The target was a glycosyltransferase family 2 protein from Helicobacter, with the sequence: MLYTPPKLYVVVPCFNEEDVITQTLNRLLHKLHTMIESTLIAPQSAIVCIDDGSSDGTWQQINQFSPPPPTCAKSKESSLSLISLKLSRNFGY

The starting design was a 69-residue minibinder of strands and helices: PKRKALAIIKPFDEETGEEEEYEFEYEEGEAESPLEIAAKLIRKNPKFREPTIIFLLNLHSPAALRFLQ

It had no reliable placement on the target. All structures here were predicted, and the binding outcomes were computed from their interfaces, not measured. Each variant made replacements in the incumbent, the best binder so far, and was compared with it.

## Variant 1

I8T/K10I changed two residues in the binder's first strand, neither with a defined partner. Predicted affinity was essentially unchanged, and the start remained the incumbent. Neither new side chain made a consistent contact.

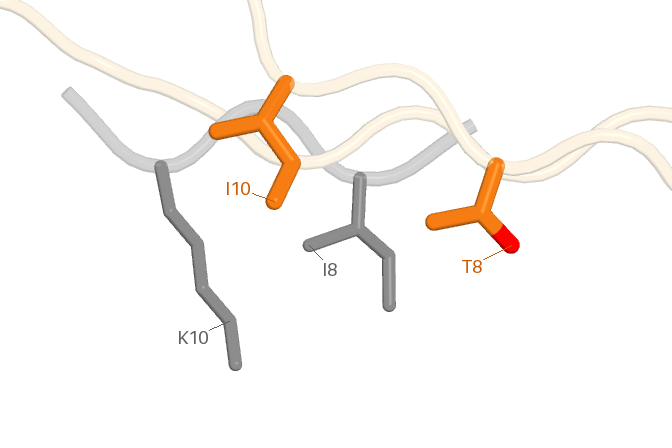
I8T/K10I is shown with old side chains gray and new ones orange; target residues, blue elsewhere, are too distant to draw. The close-ups each come from a single predicted structure, whose polar contacts are dashed; the description keeps to bonds found in a majority of the models.

## Variant 2

K10L/L68R removed a charge from the first strand of the still unplaced binder and added one to its second helix. Predicted binding was weaker. No dependable pose emerged to explain why.

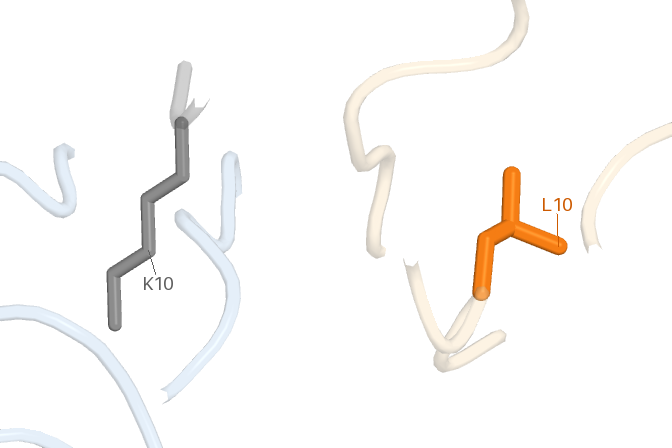
K10L is shown with no target residue near enough to draw.

## Variant 3

A7K/L57V altered the first strand and a loop, again without established contacts. The pair was computed to be unfavorable, and the placement stayed too uncertain to suggest a cause.

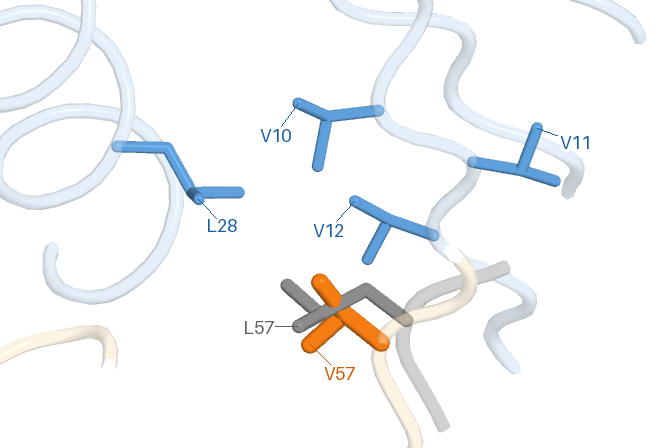
L57V is shown with target Val10, Val11, Val12 and Leu28.

## Variant 4

I8W/P11I introduced an aromatic ring and removed a proline in the first strand, which had no settled partner. Predicted affinity increased greatly, and this became the incumbent.

Binder Trp8 formed a backbone hydrogen bond with target Lys86 and lay against Lys86 and Ser88, while binder Ile11 met target Ile83. Proline lacks a backbone NH and distorts strands, so its removal may have helped this strand pair with the target's. The ring could also have contributed, since neither replacement was tested alone.

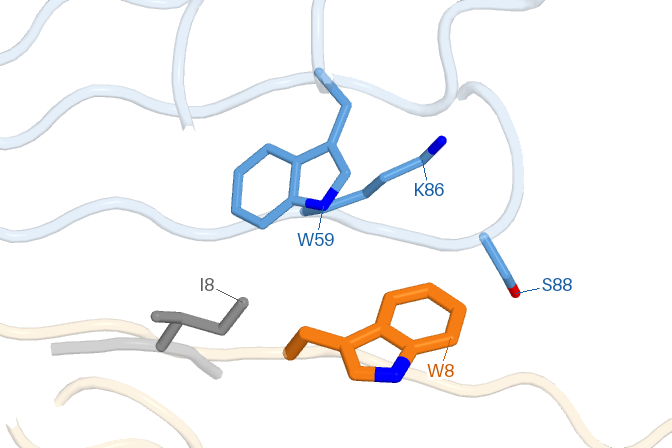
I8W is shown with target Trp59, Lys86 and Ser88.

## Variant 5

L6F/A7E/E28R replaced a leucine backbone-paired with target Ser88, an alanine grazing target residues 85 to 87, and a glutamate salt-bridged to target Arg89. The variant was predicted to bind far more weakly.

Binder Glu7 took over the salt bridge, while Phe6 and Arg28 found no lasting partners. The pose shifted: binder Trp8 paired with target Ser88 instead of Lys86, and binder Lys10 lost target Ser84. A slipped strand register probably outweighed the new contacts.

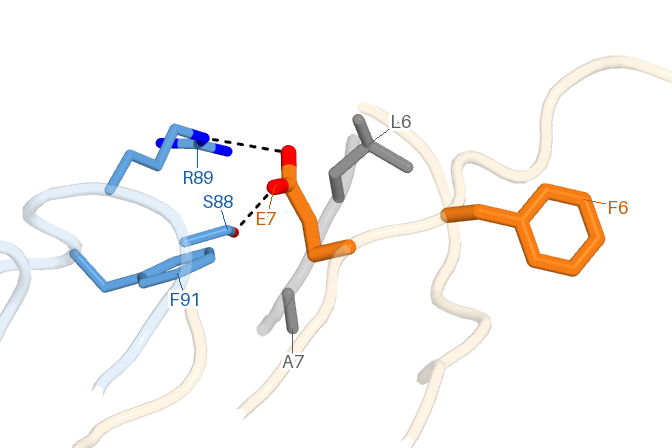
L6F/A7E is shown with target Ser88, Arg89 and Phe91.

## Variant 6

I9V/K10R shortened an isoleucine resting on target Leu85 and replaced a lysine hydrogen-bonded to target Asn63, Ser66 and Ser84. Predicted affinity decreased.

Binder Val9 only brushed Leu85. Arg10 kept similar hydrogen bonds, but binder Phe12 and Glu14 lost packing against target Pro68 and Lys74, respectively. Thinner hydrophobic cover or the bulkier cation may have been responsible.

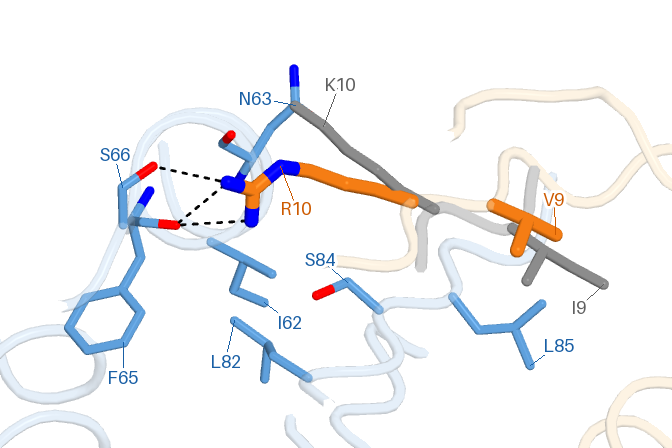
I9V/K10R is shown with target Asn63, Phe65, Ser66, Ser84 and Leu85.

## Variant 7

Y26L/E50D/L68R changed a tyrosine lying on target Phe91, a glutamate just reaching target Lys7, and a leucine against target Arg27 and Leu28. Predicted binding was much weaker.

Binder Leu26 scarcely reached Phe91, Asp50 stayed marginal, and Arg68 traded packing for a backbone hydrogen bond to Arg27. Lost nonpolar contact at two sites was the likely cost.

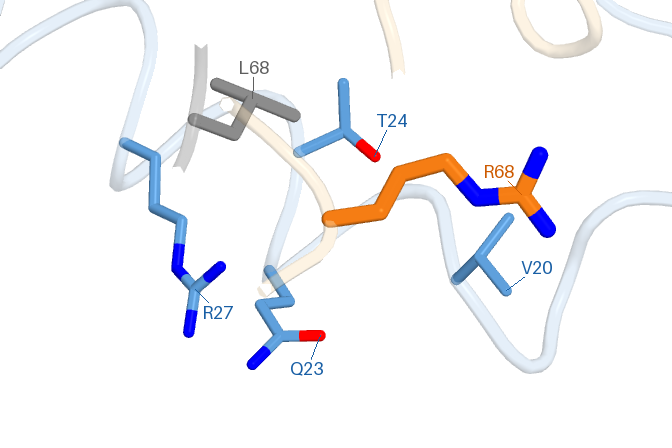
L68R is shown with target Val20, Gln23, Thr24 and Arg27.

## Variant 8

L59R/F67L replaced a leucine touching target Val12, Glu17 and Thr24 and a phenylalanine against target Leu28, Lys31 and Met35. This was computed to be strongly unfavorable.

The binder sat differently, with its Arg59 grazing target Pro13 and its Leu67 disengaged. One or both original side chains probably anchored it along the target helix.

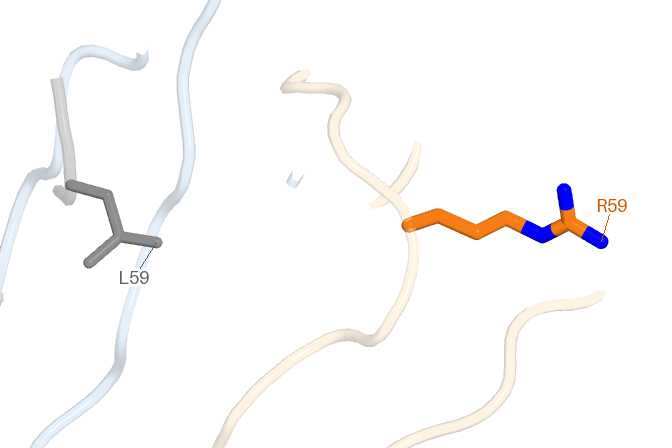
L59R is shown with no target residue within drawing distance.

## Variant 9

W8Y/Y26W/T52A changed the tryptophan on target Lys86 and Ser88, the tyrosine on target Phe91, and a threonine that touched target Pro6 and hydrogen-bonded to Lys7. Predicted affinity was much higher, and all three were carried into the new incumbent.

Binder Tyr8 kept the backbone bond and reached target Trp59, Trp26 still covered Phe91, and Ala52 sat against target Lys7 and Tyr9. Nearby, binder Glu50 gained a salt bridge to Lys7 and binder Ile54 met Tyr9, although two proline contacts disappeared. Better aromatic packing and a closer approach by the smaller alanine were both plausible causes.

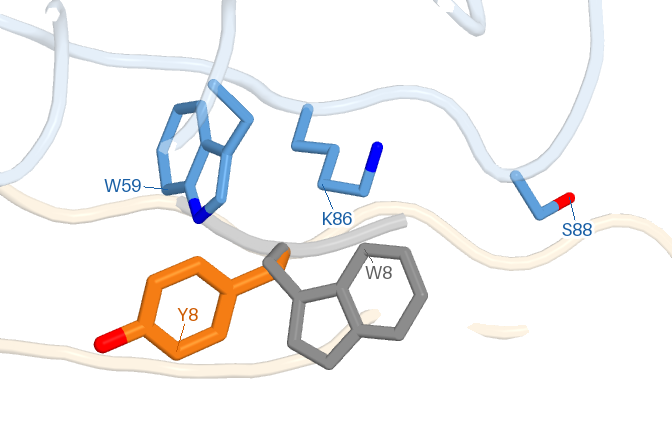
W8Y is shown with target Trp59, Lys86 and Ser88.

## Variant 10

E32W/E50Y/I53W put aromatics in place of a free glutamate, the glutamate bridging to target Lys7, and a backbone-paired isoleucine touching target Pro6 and Leu8. Predicted affinity decreased sharply.

Binder Trp32 made a backbone hydrogen bond to target Tyr93, but Tyr50 lost the bridge, and Trp53 lost Leu8 while staying paired. Binder Tyr8 also left target Trp59. The added bulk apparently fitted less well.

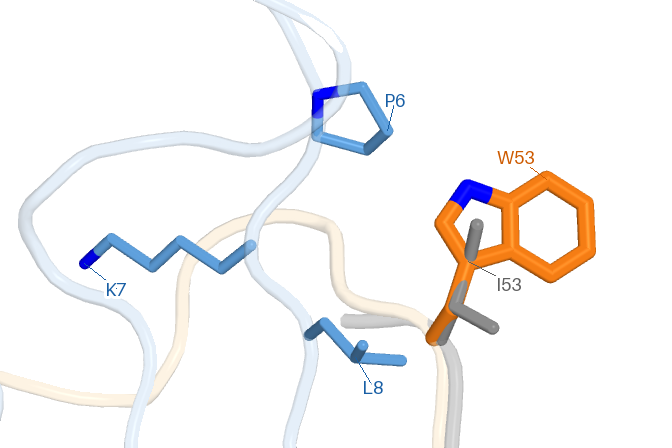
I53W is shown with target Pro6, Lys7 and Leu8.

## Variant 11

Y8I/S33K/P34A replaced the tyrosine on target Trp59, a serine skimming target Tyr93, and a proline against target Phe91. Predicted binding was far weaker, and the placement became uncertain. Losing the ring, or the proline starting the binder's first helix, may have undone the fit.

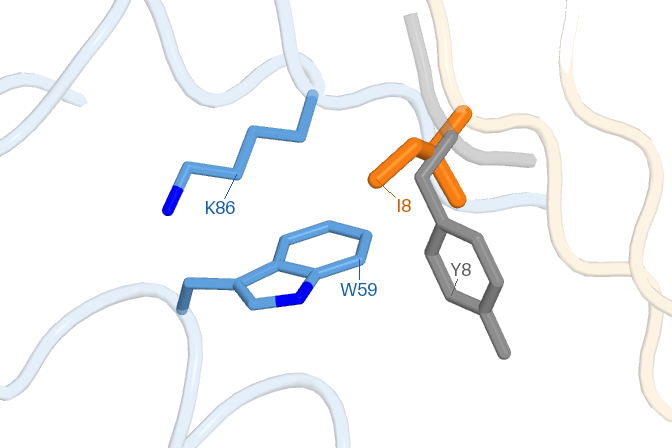
Y8I is shown with target Trp59 and Lys86.

## Variant 12

Y8I/K10I/P34H changed the same tyrosine and proline, plus the lysine bonded to target Asn63 and Ser66. The set was computed to be highly unfavorable, leaving no trustworthy pose. Isoleucine cannot supply lysine's side-chain hydrogen bonds, though the previous variant had lost its pose with that lysine intact.

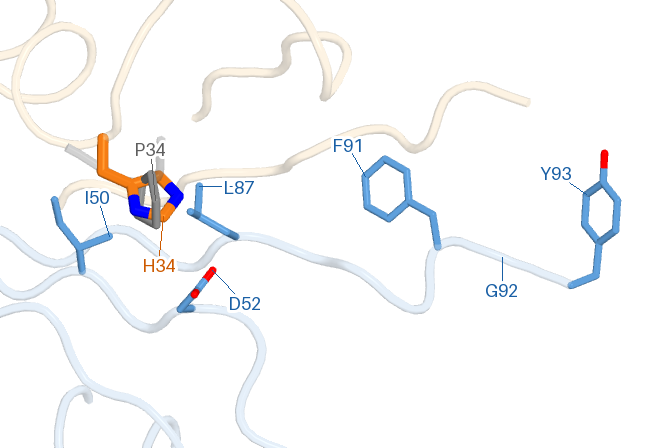
P34H is shown with target Ile50, Leu87, Phe91 and Tyr93.

## Variant 13

E14Y/I37Y/E50Y replaced a glutamate hydrogen-bonded to target His33, Ser78 and Leu80, an unengaged isoleucine, and the partner of target Lys7. Predicted affinity was much lower.

Binder Tyr14 packed widely, including against target Leu29, Pro69 and Leu82, but lost the bonds to His33 and Ser78. Binder Tyr37 stayed unengaged and Tyr50 made only glancing contact. The extra packing seemingly could not repay the lost polar interactions.

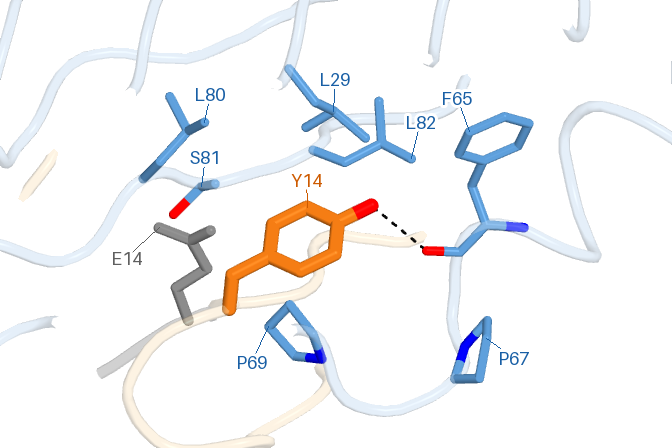
E14Y is shown with target Leu29, Phe65, Pro69, Leu80 and Leu82.

## Variant 14

K10R/F48L altered the lysine at target Asn63 and Ser66 and a phenylalanine lying over target Ser81 and Ile83. The design was predicted to bind much more weakly and could not be placed reliably. Because K10R had kept a pose in variant 6, suspicion fell more on the missing ring.

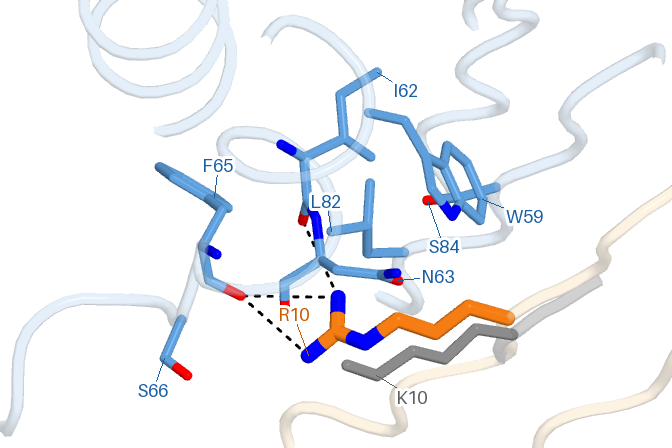
K10R is shown with target Asn63, Phe65, Ser66 and Ser84.

## Variant 15

Y8W/K10R changed that lysine again, along with the tyrosine touching target Trp59. Predicted binding was weaker.

Binder Trp8 returned to target Lys86 and Ser88, leaving Trp59, while Arg10 held target Asn63 but lost Ser66. Both kept their backbone pairing, which may have limited the damage.

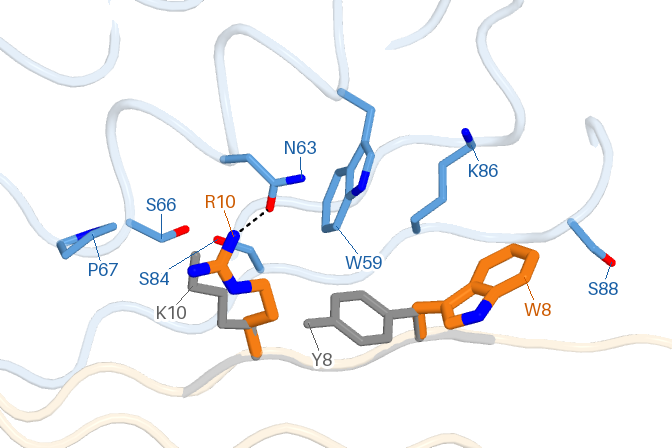
Y8W/K10R is shown with target Trp59, Asn63, Ser66, Lys86 and Ser88.

## Variant 16

W26Y/F48L shrank the residues covering target Phe91 and target Ser81 and Ile83. A large decrease in predicted affinity followed.

Binder Tyr26 only grazed target Leu87, and binder Pro34 also left Phe91. Binder Leu48 kept Ile83 and made a backbone hydrogen bond to target Tyr9, but lost Ser81. Packing appeared to loosen at both sites.

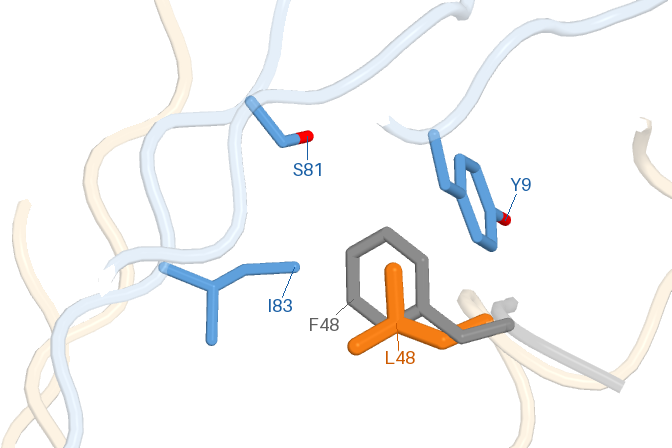
F48L is shown with target Tyr9, Ser81 and Ile83.

## Variant 17

E32G/F48L replaced a loop glutamate without a regular partner and the phenylalanine on target Ser81 and Ile83. Predicted affinity was far lower.

Binder Leu48 contacted target Tyr9 instead, and binder Lys47 lost its hydrogen bond to Ser81. A third large loss involving F48L suggested that the ring mattered, although glycine's flexibility could have contributed.

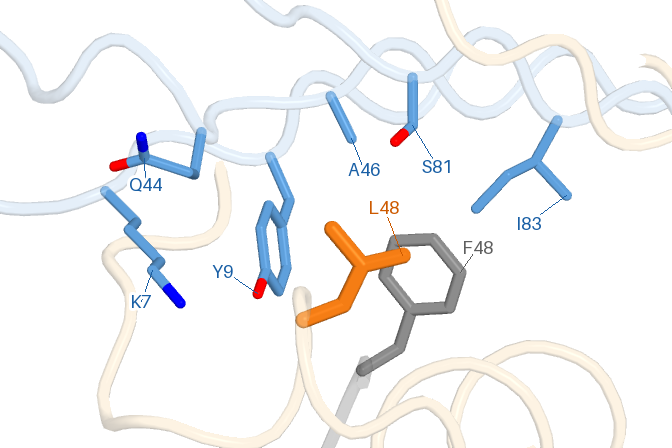
F48L is shown with target Lys7, Tyr9, Ser81 and Ile83.

## Variant 18

E28D/A38G/L57M changed a now unpartnered glutamate, a helical alanine on target Leu85, and a leucine that touched target Val10 and Val12 and backbone-paired with Val11. The combination was computed to be very unfavorable, with no clear pose. Glycine may have destabilized the helix, or methionine fitted the valines poorly.

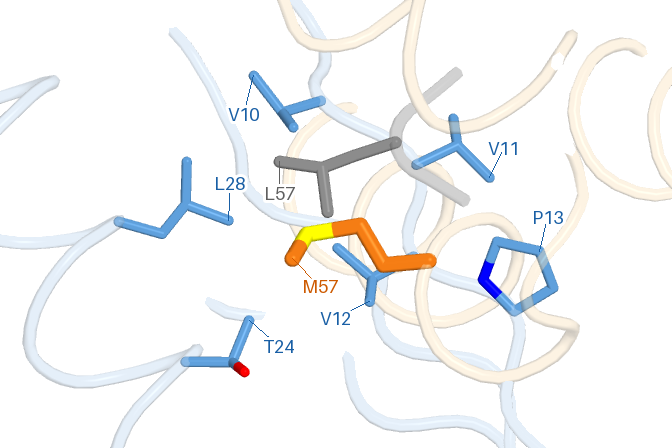
L57M is shown on the incumbent's pose with target Val10, Val11, Val12 and Leu28.

## Variant 19

L6Q/P34H/Q69N replaced the leucine backbone-bonded to target Ser88, the proline on target Phe91, and the free terminal glutamine. Predicted binding was much weaker, and the placement was lost. Every variant replacing binder Pro34 ended this way, which implicated the proline without isolating it.

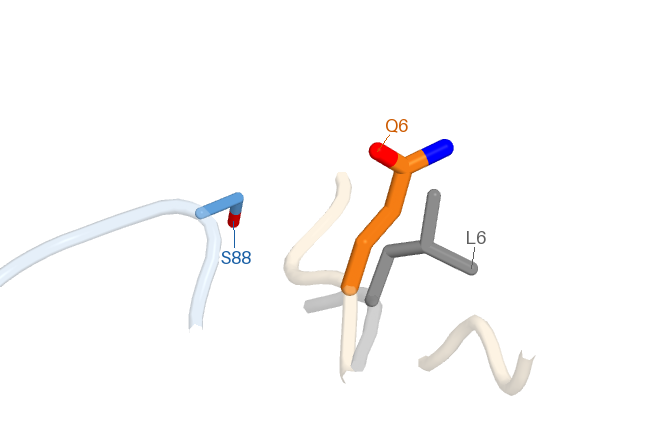
L6Q is shown with target Ser88.

## The final design and what the target favored

The best design was variant 9, carrying I8Y/P11I/Y26W/T52A relative to the start: PKRKALAYIKIFDEETGEEEEYEFEWEEGEAESPLEIAAKLIRKNPKFREPAIIFLLNLHSPAALRFLQ

It had a confidently modelled interface and was predicted to bind far more tightly than the start.

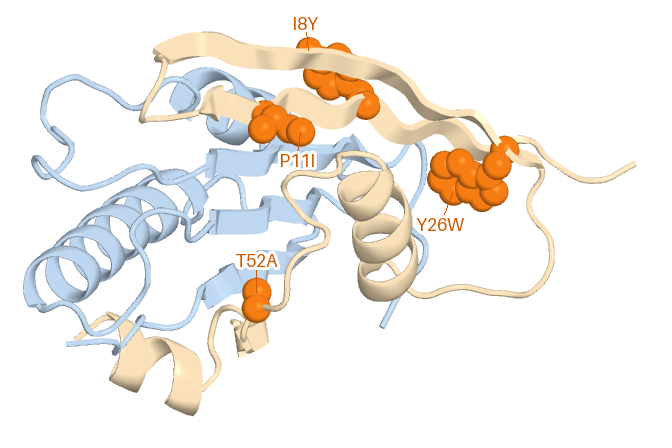
The final complex is shown with the target pale blue, the binder pale orange and the I8Y/P11I/Y26W/T52A side chains as orange spheres.

The predictions favored backbone pairing along two target segments: binder residues 6 to 14 along target Ser88 back to Leu80, and binder residues 53 to 57 along target Lys7 to Val11. Isoleucines at binder positions 9, 11 and 53 covered nonpolar side chains on those segments, with a small alanine at 52.

Around them, the favored binder had aromatics at 8, 26 and 48, facing target Trp59, Phe91 and Ile83, respectively. Its Pro34 and Ala38 supported the packing, while its hydrophobic Leu57, Leu59, Phe67 and Leu68 covered target Val10, Val12 and the adjoining helix. Polar sites suited binder Lys10 at target Asn63 and Ser66, binder Glu14 at target His33 and Ser78, and binder Glu50 at target Lys7.

The predictions argued against proline in the first strand, trimming hydrophobic anchors or turning them into arginine, and exchanging engaged glutamates for aromatics. Even conservative changes such as K10R and F48L appeared only in variants with lower predicted affinity. Since replacements always came in groups, each single-position preference remained an inference.